# Mutations of a minibinder against serine acetyltransferase

The target is serine acetyltransferase from Bacillota.

Target sequence: MATMIWSLNIALHSCDISPEAIIGKGFKIYHSVGIVIGNVRIGENLKIFQNVTIGSAVNNREKMIGDNVCLFSGCCVLNKIGDNVVVGANSVVLDEFPSNVTIAGIPAKIIKTKKAKLLNKAHIKKMGSLQQGM

Starting binder sequence: DEESEEEKLIEVLERVVEKFSFRVAKPVVLKILRSIPSKEARKKILEKFIKLLKKKGDSEKDKKLIRFAEELLKKL

A model of the two together, with the target as the first chain:
């Protein structure tokens, strides 16, 4: 009975978020179709698009996804990622990733790094000493 | 290296099935299979995945995944 009602609810709403999930304020869902979120702990200002899956290898006692993360359509996040991370469309995240990166692919790899020093690149260029390639 | 990429994908599928519920595993399996451009490669990987599931045992999760994977195989 409960299993059948649960299955009908998913089919009608296309959004399956665990009641045990702990999600910080500012959570935004763009097109709540095909969303699956397991028993996870997520920081603030998460943005997700359609067909995003978030599953946890750990329980919701440890933060799995940090703050200000953007998960593009069709991606799966299955391990810990830090703050200010962008996950590219249709990517599958199987490994842990630090803050301030853009990751993509199957399995996902870092394709861009947003270092704290690079956030002030214009000011550092005035001083003429920092050489970090693109 | 086609054989190396195939092994990677099978390993990914195994890791997902082992650690996650059917609810999470199902959409992940679909996304991985959709990433494979060749119908022949998708069928081959799916057949290997089904064999691995049947070898692992009789858990309710494994039975659900086997049914799901067999239905996908019929559609290829």
């Amino acid at each position: 009975m409960a299993t059948m009602i649960w299955s009908l609810n998913i089919a009608l709403h296309s959004c399956d978020i665990s009641p045990e999930a702990i999600i910080g304020k500012g959570f935004k869902i763009y097109h709540s179709v095909g969303i699956v979120i397991g028993n996870v702990r997520i920081g603030e200002n998460l943005k997700i698009f359609q067909n995003v899956t978030i599953g946890s290898a750990v329980n919701n006692r440890e933060k799995m996804i940090g703050d200000n993360v953007c998960l593009f359509s069709g991606c799966c996040v299955l391990n810990k990622i830090g703050d200010n991370v962008v996950v590219g469309a249709n990517s599958v995240v199987l490994d842990e990733f630090p803050s301030n990166v853009t990751i993509a692919g199957i399995p996902a790899k870092i394709i861009k790094t947003k270092k704290a020093k690079l956030l002030n690149k214009a000011h550092i260029k005035k001083m003429g000493s920092l050489q970090q390639g693109m | 290296d086609e054989e190396s990429e195939e092994e990677k994908l099978i390993e990914v599928l195994e890791r997902v099935v082992e650690k996650f519920s059917f609810r999470v595993a199902k959409p992940v399996v679909l996304k991985i299979l959709r990433s494979i451009p060749s119908k022949e490669a998708r069928k081959k990987i799916l057949e290997k995945f089904i064999k691995l599931l049947k070898k692992k045992g009789d858990s309710e999760k494994d039975k659900k995944l086997i049914r799901f994977a067999e239905e996908l195989l019929k559609k290829l």

All structures and changes in binding described here are computational predictions, and none has been checked by experiment.

Mutant 1. R23L+V24K+S35R is predicted to bind worse than the starting design, which remains the current lead. In binder helix 2, Leu23 loses the arginine's salt bridge to target Asp16 and its hydrogen bonds to the Asp16 and Ile37 backbone. Lys24 gives up the valine's contact with target Gly55 and only grazes Gly38. Arg35 gains a hydrogen bond to the target's Asn90 backbone and rests against Ile106, but the binder moves, and the losses appear to outweigh this gain.

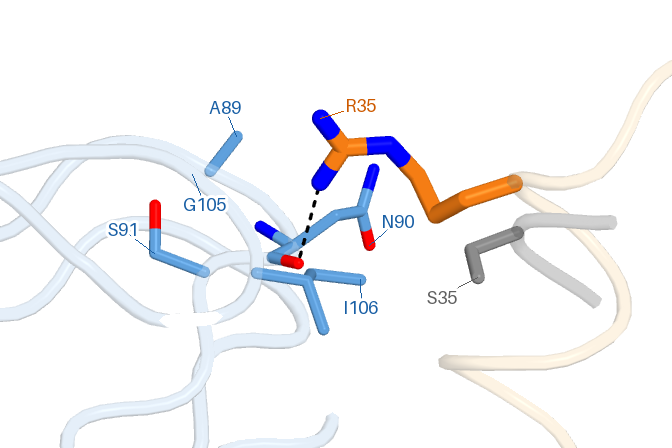
S35R near target Asn90 and Ile106, with the old side chain in gray, the new one in orange and target residues in blue. Here and below, any dashes link polar atoms that lie close in one sampled model; only those that persist from model to model count as bonds in the text.

Mutant 2. L9I is predicted to be harmless, and the current lead stands. Leu9 in binder helix 1 lies against target Ile106, whereas isoleucine, which branches closer to the backbone, makes no lasting contact. This hydrophobic contact seems to contribute little.

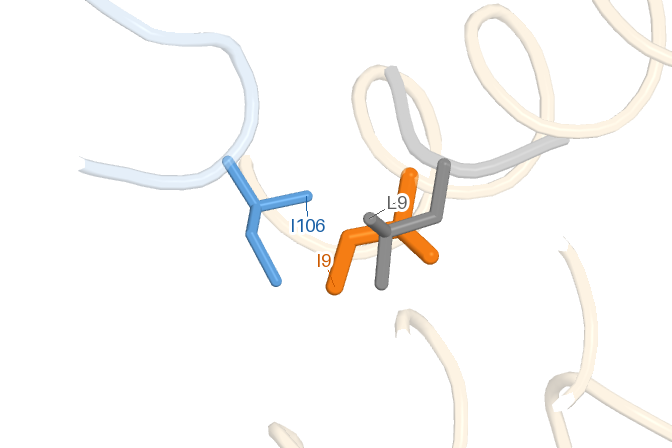
L9I beside target Ile106.

Mutant 3. R15K+R23A+K31F underperforms badly in silico and is dropped. It cannot be placed reliably on the target, so its contacts are unknown. In the current lead, Arg15 pairs with target Asp95, Arg23 pairs with Asp16, and Lys31 hydrogen-bonds to Thr53 and the Asn51 backbone. Lysine keeps the charge at position 15, but the alanine and phenylalanine side chains cannot form such polar bonds, which may explain the result.

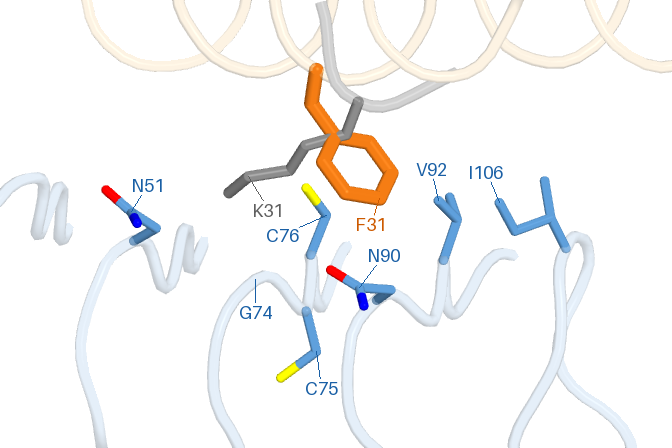
K31F near target Asn51, Gly74, Cys76 and Asn90.

Mutant 4. L9V leaves predicted binding about the same and is not kept. The shorter valine loses touch with target Ile106, and the hydrogen bond from binder Lys31 to target Thr53 also disappears. Neither interaction looks essential.

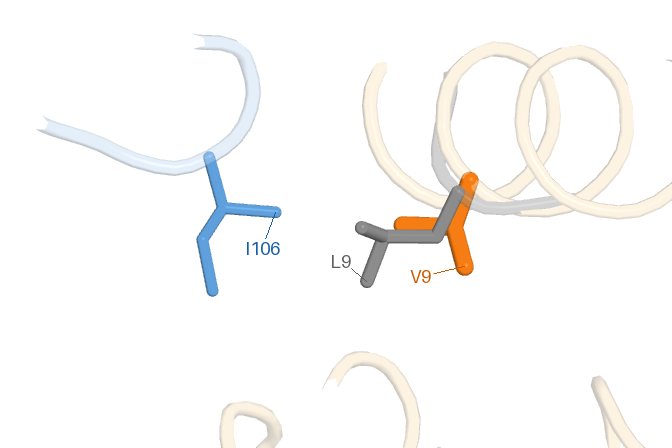
L9V beside target Ile106.

Mutant 5. K26R+K48R+K55E performs on a par with the current lead in silico and is set aside. Position 26 in binder helix 2 and positions 48 and 55 in helix 3 have no persistent target contacts before or after, which probably explains why even a charge reversal is tolerated.

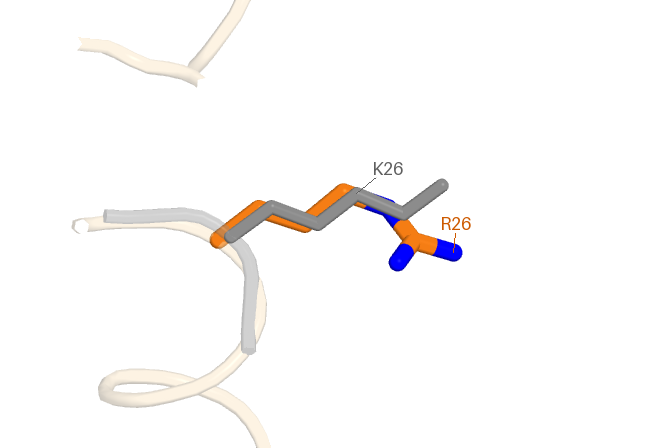
K26R, with no target residue close enough to be drawn.

Mutant 6. L9S+R23N+V28S is predicted to bind worse and is discarded. Ser9 loses target Ile106, and the short, neutral Asn23 only brushes Asp16 and Val36, without the arginine's salt bridge or backbone bonds. In binder helix 2, Val28 sits against target Cys76 and Leu78, a nonpolar patch that the smaller, polar serine hardly reaches. The binder also repositions, and the individual effects cannot be separated.

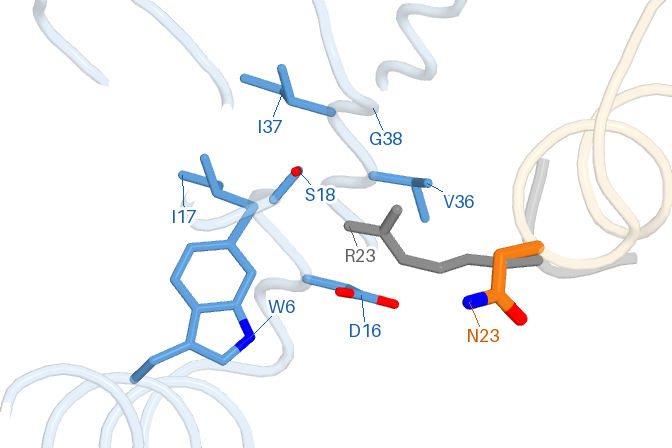
R23N near target Asp16, Val36 and Ile37.

Mutant 7. R15A+V24Q+P27D is predicted to be very harmful and is not retained. No dependable binding arrangement emerges. Ala15 cannot keep the arginine's salt bridge to target Asp95. Gln24 and Asp27 put polar groups where binder Val24 meets target Gly55 and Pro27 skims Val36 and Thr53, and burying them there could be costly.

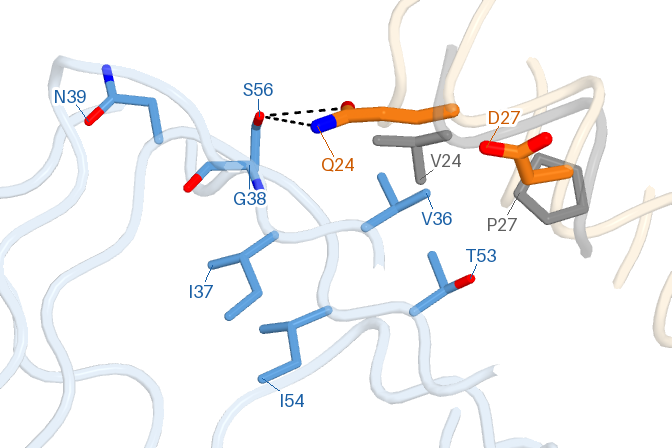
V24Q and P27D near target Val36, Gly38 and Thr53.

Mutant 8. L9A+R15Y+R23H underperforms in silico, leaving the current lead unchanged. Its placement is too uncertain to assign contacts. The replaced binder residues meet target Ile106, Leu94 and Asp95, and Asp16 and Ile37, respectively. Tyrosine and the mostly uncharged histidine are unlikely to sustain the arginines' salt bridges, though no single cause is established.

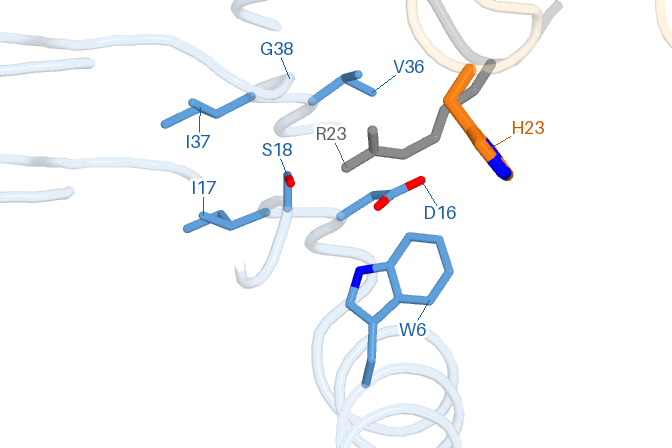
R23H near target Asp16, Val36 and Ile37.

Mutant 9. K31R is predicted to bind better and becomes the current lead. Like lysine, this helix 2 arginine lies over target Gly74 and Cys76, but it trades hydrogen bonds to Thr53 and the Asn51 backbone for packing and hydrogen bonding with Asn90. Its longer reach and broad guanidinium group plausibly suit this site. Binder Lys8 also comes to rest against target Pro107.

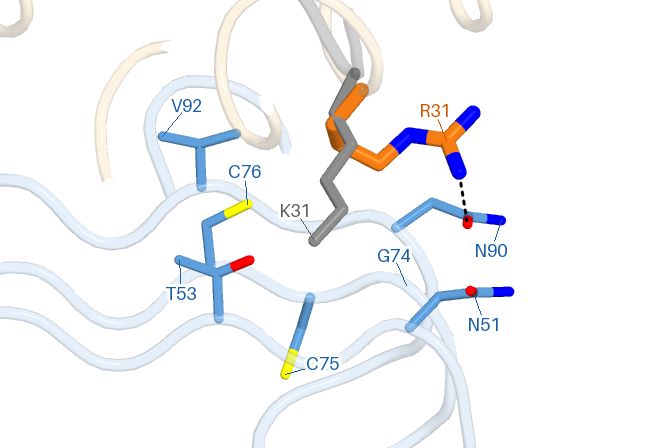
K31R among target Asn51, Thr53, Gly74, Cys76 and Asn90.

Mutant 10. R31F is predicted to bind much worse, so Arg31 stays. The model no longer settles on a credible complex. A rigid aromatic ring cannot reproduce the arginine's hydrogen bond to target Asn90 and may fit poorly over Gly74 and Cys76. Phe31 alone could therefore account for the result of mutant 3.

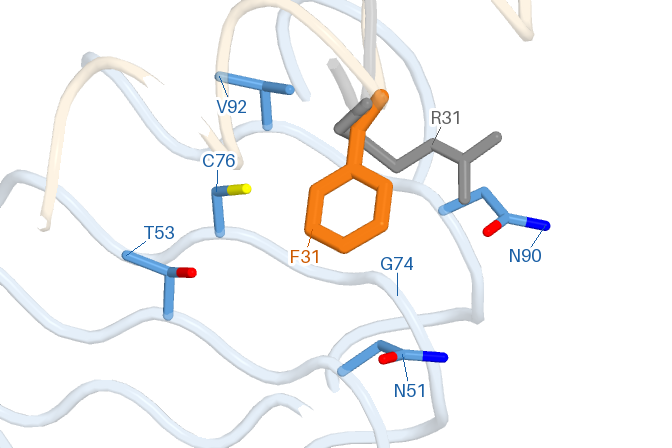
R31F near target Gly74, Cys76 and Asn90.

Mutant 11. F20I is predicted to be neutral and is not adopted. In the loop between binder helices 1 and 2, Phe20 covers target Gly55, Ser56 and Leu78. Isoleucine loses Gly55 but keeps the others, suggesting that hydrophobic bulk suffices without a ring.

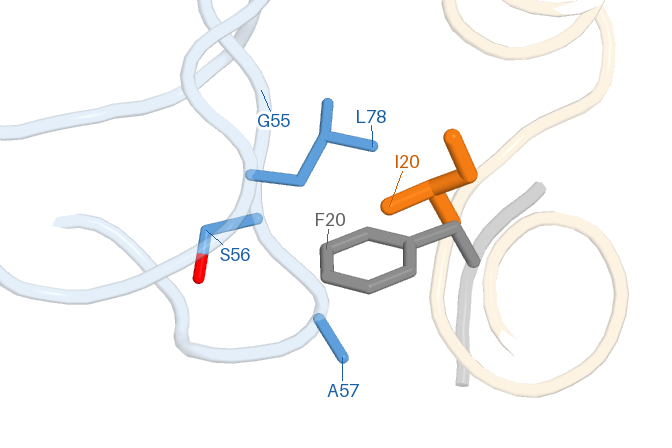
F20I beside target Gly55, Ser56 and Leu78.

Mutant 12. R23T+P27V+V28E falls far behind the current lead in silico and is dropped. Its position on the target is unresolved. Thr23 lacks the charge to pair with target Asp16, Val27 replaces a proline resting on Thr53, and Glu28 brings a charge to the nonpolar Cys76 and Leu78 patch. Any of these could contribute.

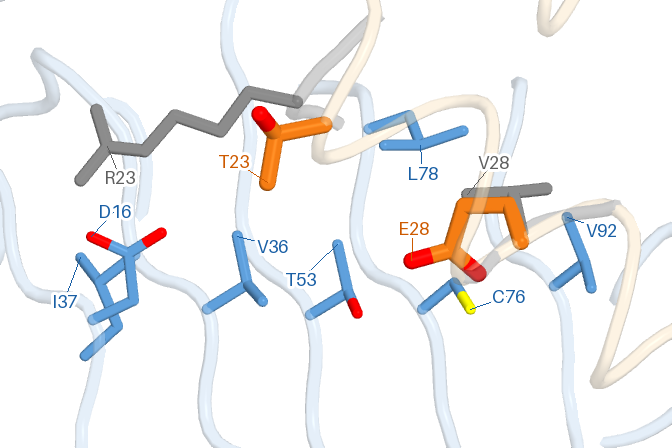
V28E and R23T, overlaid on the earlier design's pose, near target Asp16, Ile37, Cys76 and Leu78.

Mutant 13. K19R makes no appreciable difference to predicted binding and is not kept. At the end of binder helix 1, lysine only grazes target Ala57. Arginine adds equally faint contacts with Asn79 and Leu94, consistent with a position at the rim of the interface.

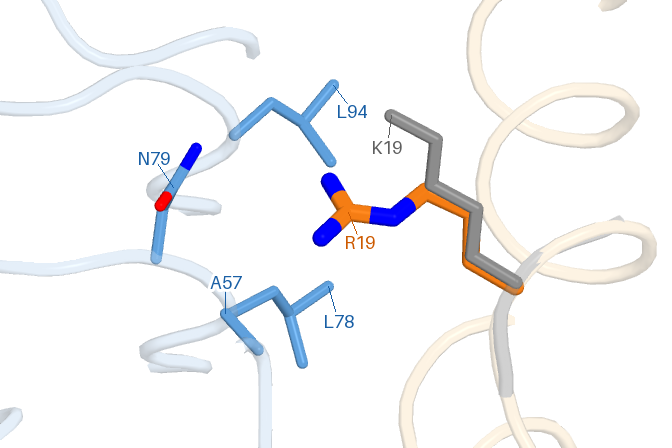
K19R near target Ala57, Asn79 and Leu94.

Mutant 14. R15A is predicted to be harmful, and the current lead is retained. In binder helix 1, Arg15 lies along target Leu94 and forms a salt bridge with Asp95, and alanine reaches neither. The contact between binder Lys8 and target Pro107 is lost too. This mutant cannot distinguish the value of charge from that of packing.

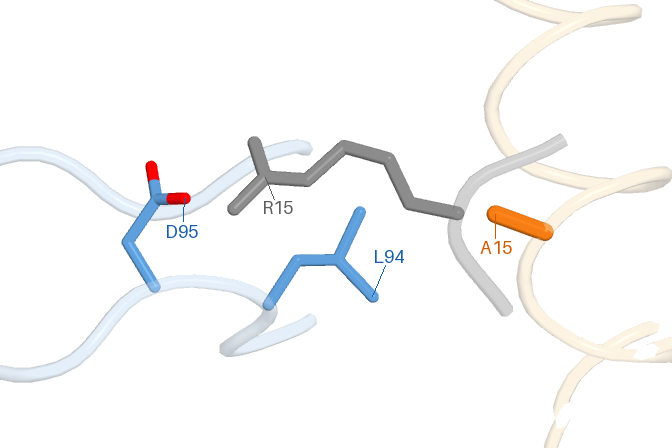
R15A near target Leu94 and Asp95.

Mutant 15. F20I+R23K+R31E underperforms in silico and is discarded. Ile20 still meets target Ser56 and Leu78. Lys23 keeps the salt bridge to Asp16 but loses the hydrogen bond to the Ile37 backbone, while Glu31 stays against Gly74, Cys76 and Asn90 without bonding to Asn90. Since F20I is neutral alone, the lost hydrogen bonds or the charge reversal are likelier causes.

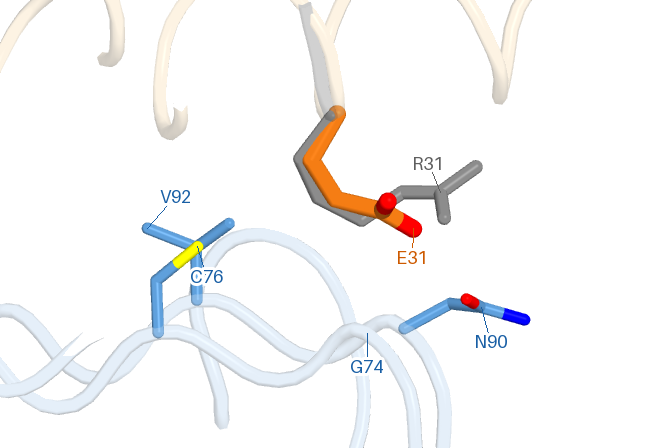
R31E near target Gly74, Cys76 and Asn90.

Mutant 16. R15N is predicted to be harmless, and the current lead stands. Asparagine loses the salt bridge to target Asp95 and keeps only a light touch on Leu94, so the salt bridge appears dispensable. The remaining Leu94 contact may be what separates asparagine from alanine, although it is thin evidence.

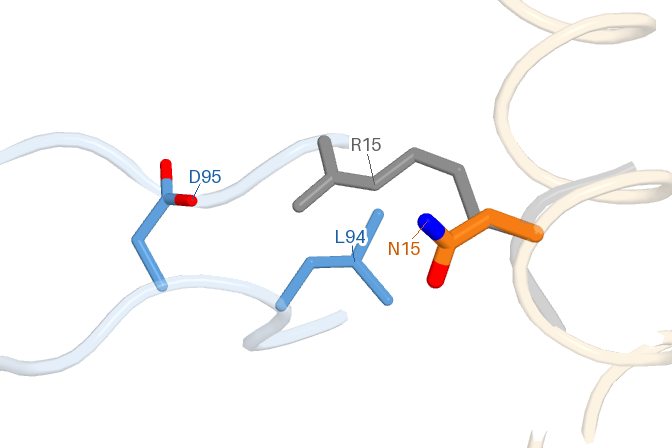
R15N near target Leu94 and Asp95.

Mutant 17. F20Y roughly matches the current lead in silico and is not carried forward. Tyrosine keeps the ring's contacts with target Gly55, Ser56 and Leu78, adds Ala57, and hydrogen-bonds to the Leu78 backbone. The added contacts bring no evident benefit, perhaps because the hydroxyl must shed water to bond.

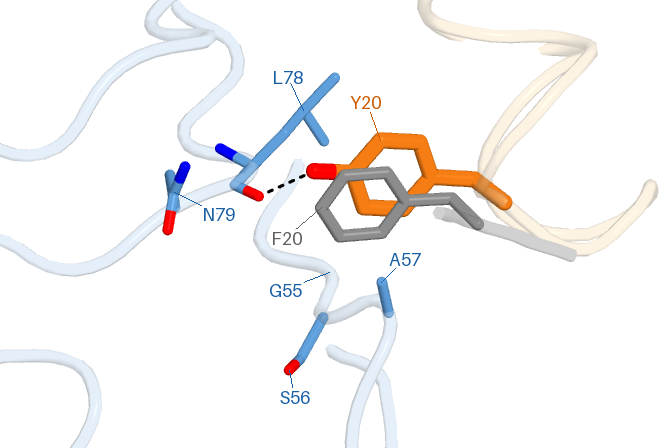
F20Y beside target Gly55, Ser56, Ala57 and Leu78.

Mutant 18. E5R+R15E+V24I is predicted to bind much better and becomes the current lead. In binder helix 1, Arg5 hydrogen-bonds to the backbone of target Ile106, where glutamate had no lasting contact. Glu15 still lies against Leu94 but gives up the Asp95 salt bridge, again suggesting that packing matters more than charge here. Ile24, one carbon larger than valine, keeps Gly55 and extends to Thr53. No mutant isolates these changes, so the gain belongs to the combination.

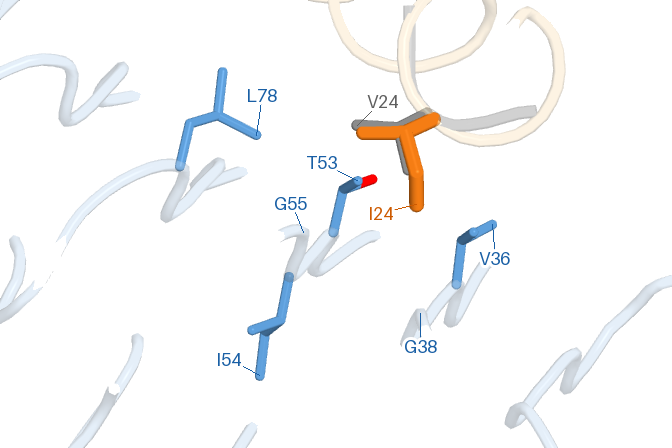
V24I near target Val36, Thr53 and Gly55.

The best design overall is mutant 18, which carries E5R+R15E+V24I+K31R relative to the start. It is predicted to bind much better than the starting design, and its interface is modelled with confidence.

Final binder sequence: DEESREEKLIEVLEEVVEKFSFRIAKPVVLRILRSIPSKEARKKILEKFIKLLKKKGDSEKDKKLIRFAEELLKKL

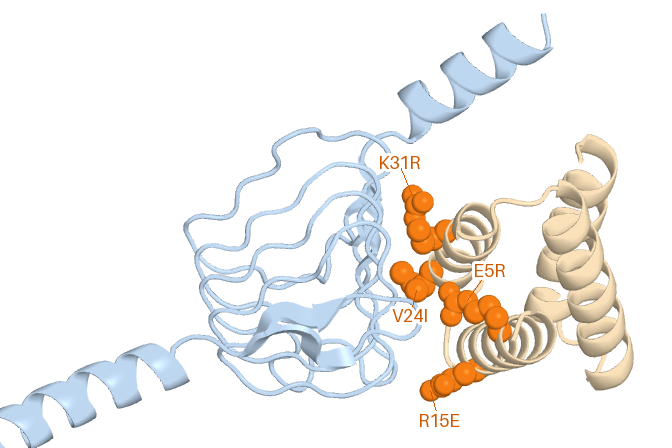
The final complex, with the target in pale blue, the binder in pale orange and side chains that differ from the start as orange spheres.

Against this target, the predictions favor a nonpolar center flanked by arginines that bond to the target's backbone. In binder helix 2, Arg31 has the most direct support, lying over target Gly74 and Cys76 and hydrogen-bonding to Asn90 and the Gly74 backbone. Arg23 pairs with target Asp16 and bonds to the Asp16 and Ile37 backbone. Every mutant replacing it underperforms in silico, though always with other mutations present. Between them, binder Ile24, Pro27 and Val28 cover target Val36, Thr53, Gly55, Cys76 and Leu78, and loop position 20 accepts phenylalanine, isoleucine or tyrosine against Ser56 and Leu78.

In helix 1, the predictions favor a side chain at position 15 long enough to reach target Leu94, alongside binder Val12, with no need for positive charge. Arg5 and Lys8 extend the interface to target Ile106 and Pro107, although their separate contributions are untested. Conservative changes at binder positions 9 and 19 are tolerated, as are those tried at 26, 48 and 55. The predictions argue against phenylalanine at 31 and alanine at 15 and, on the weaker evidence of combined mutations, against replacing Arg23 or putting polar or charged side chains at 24, 27 and 28.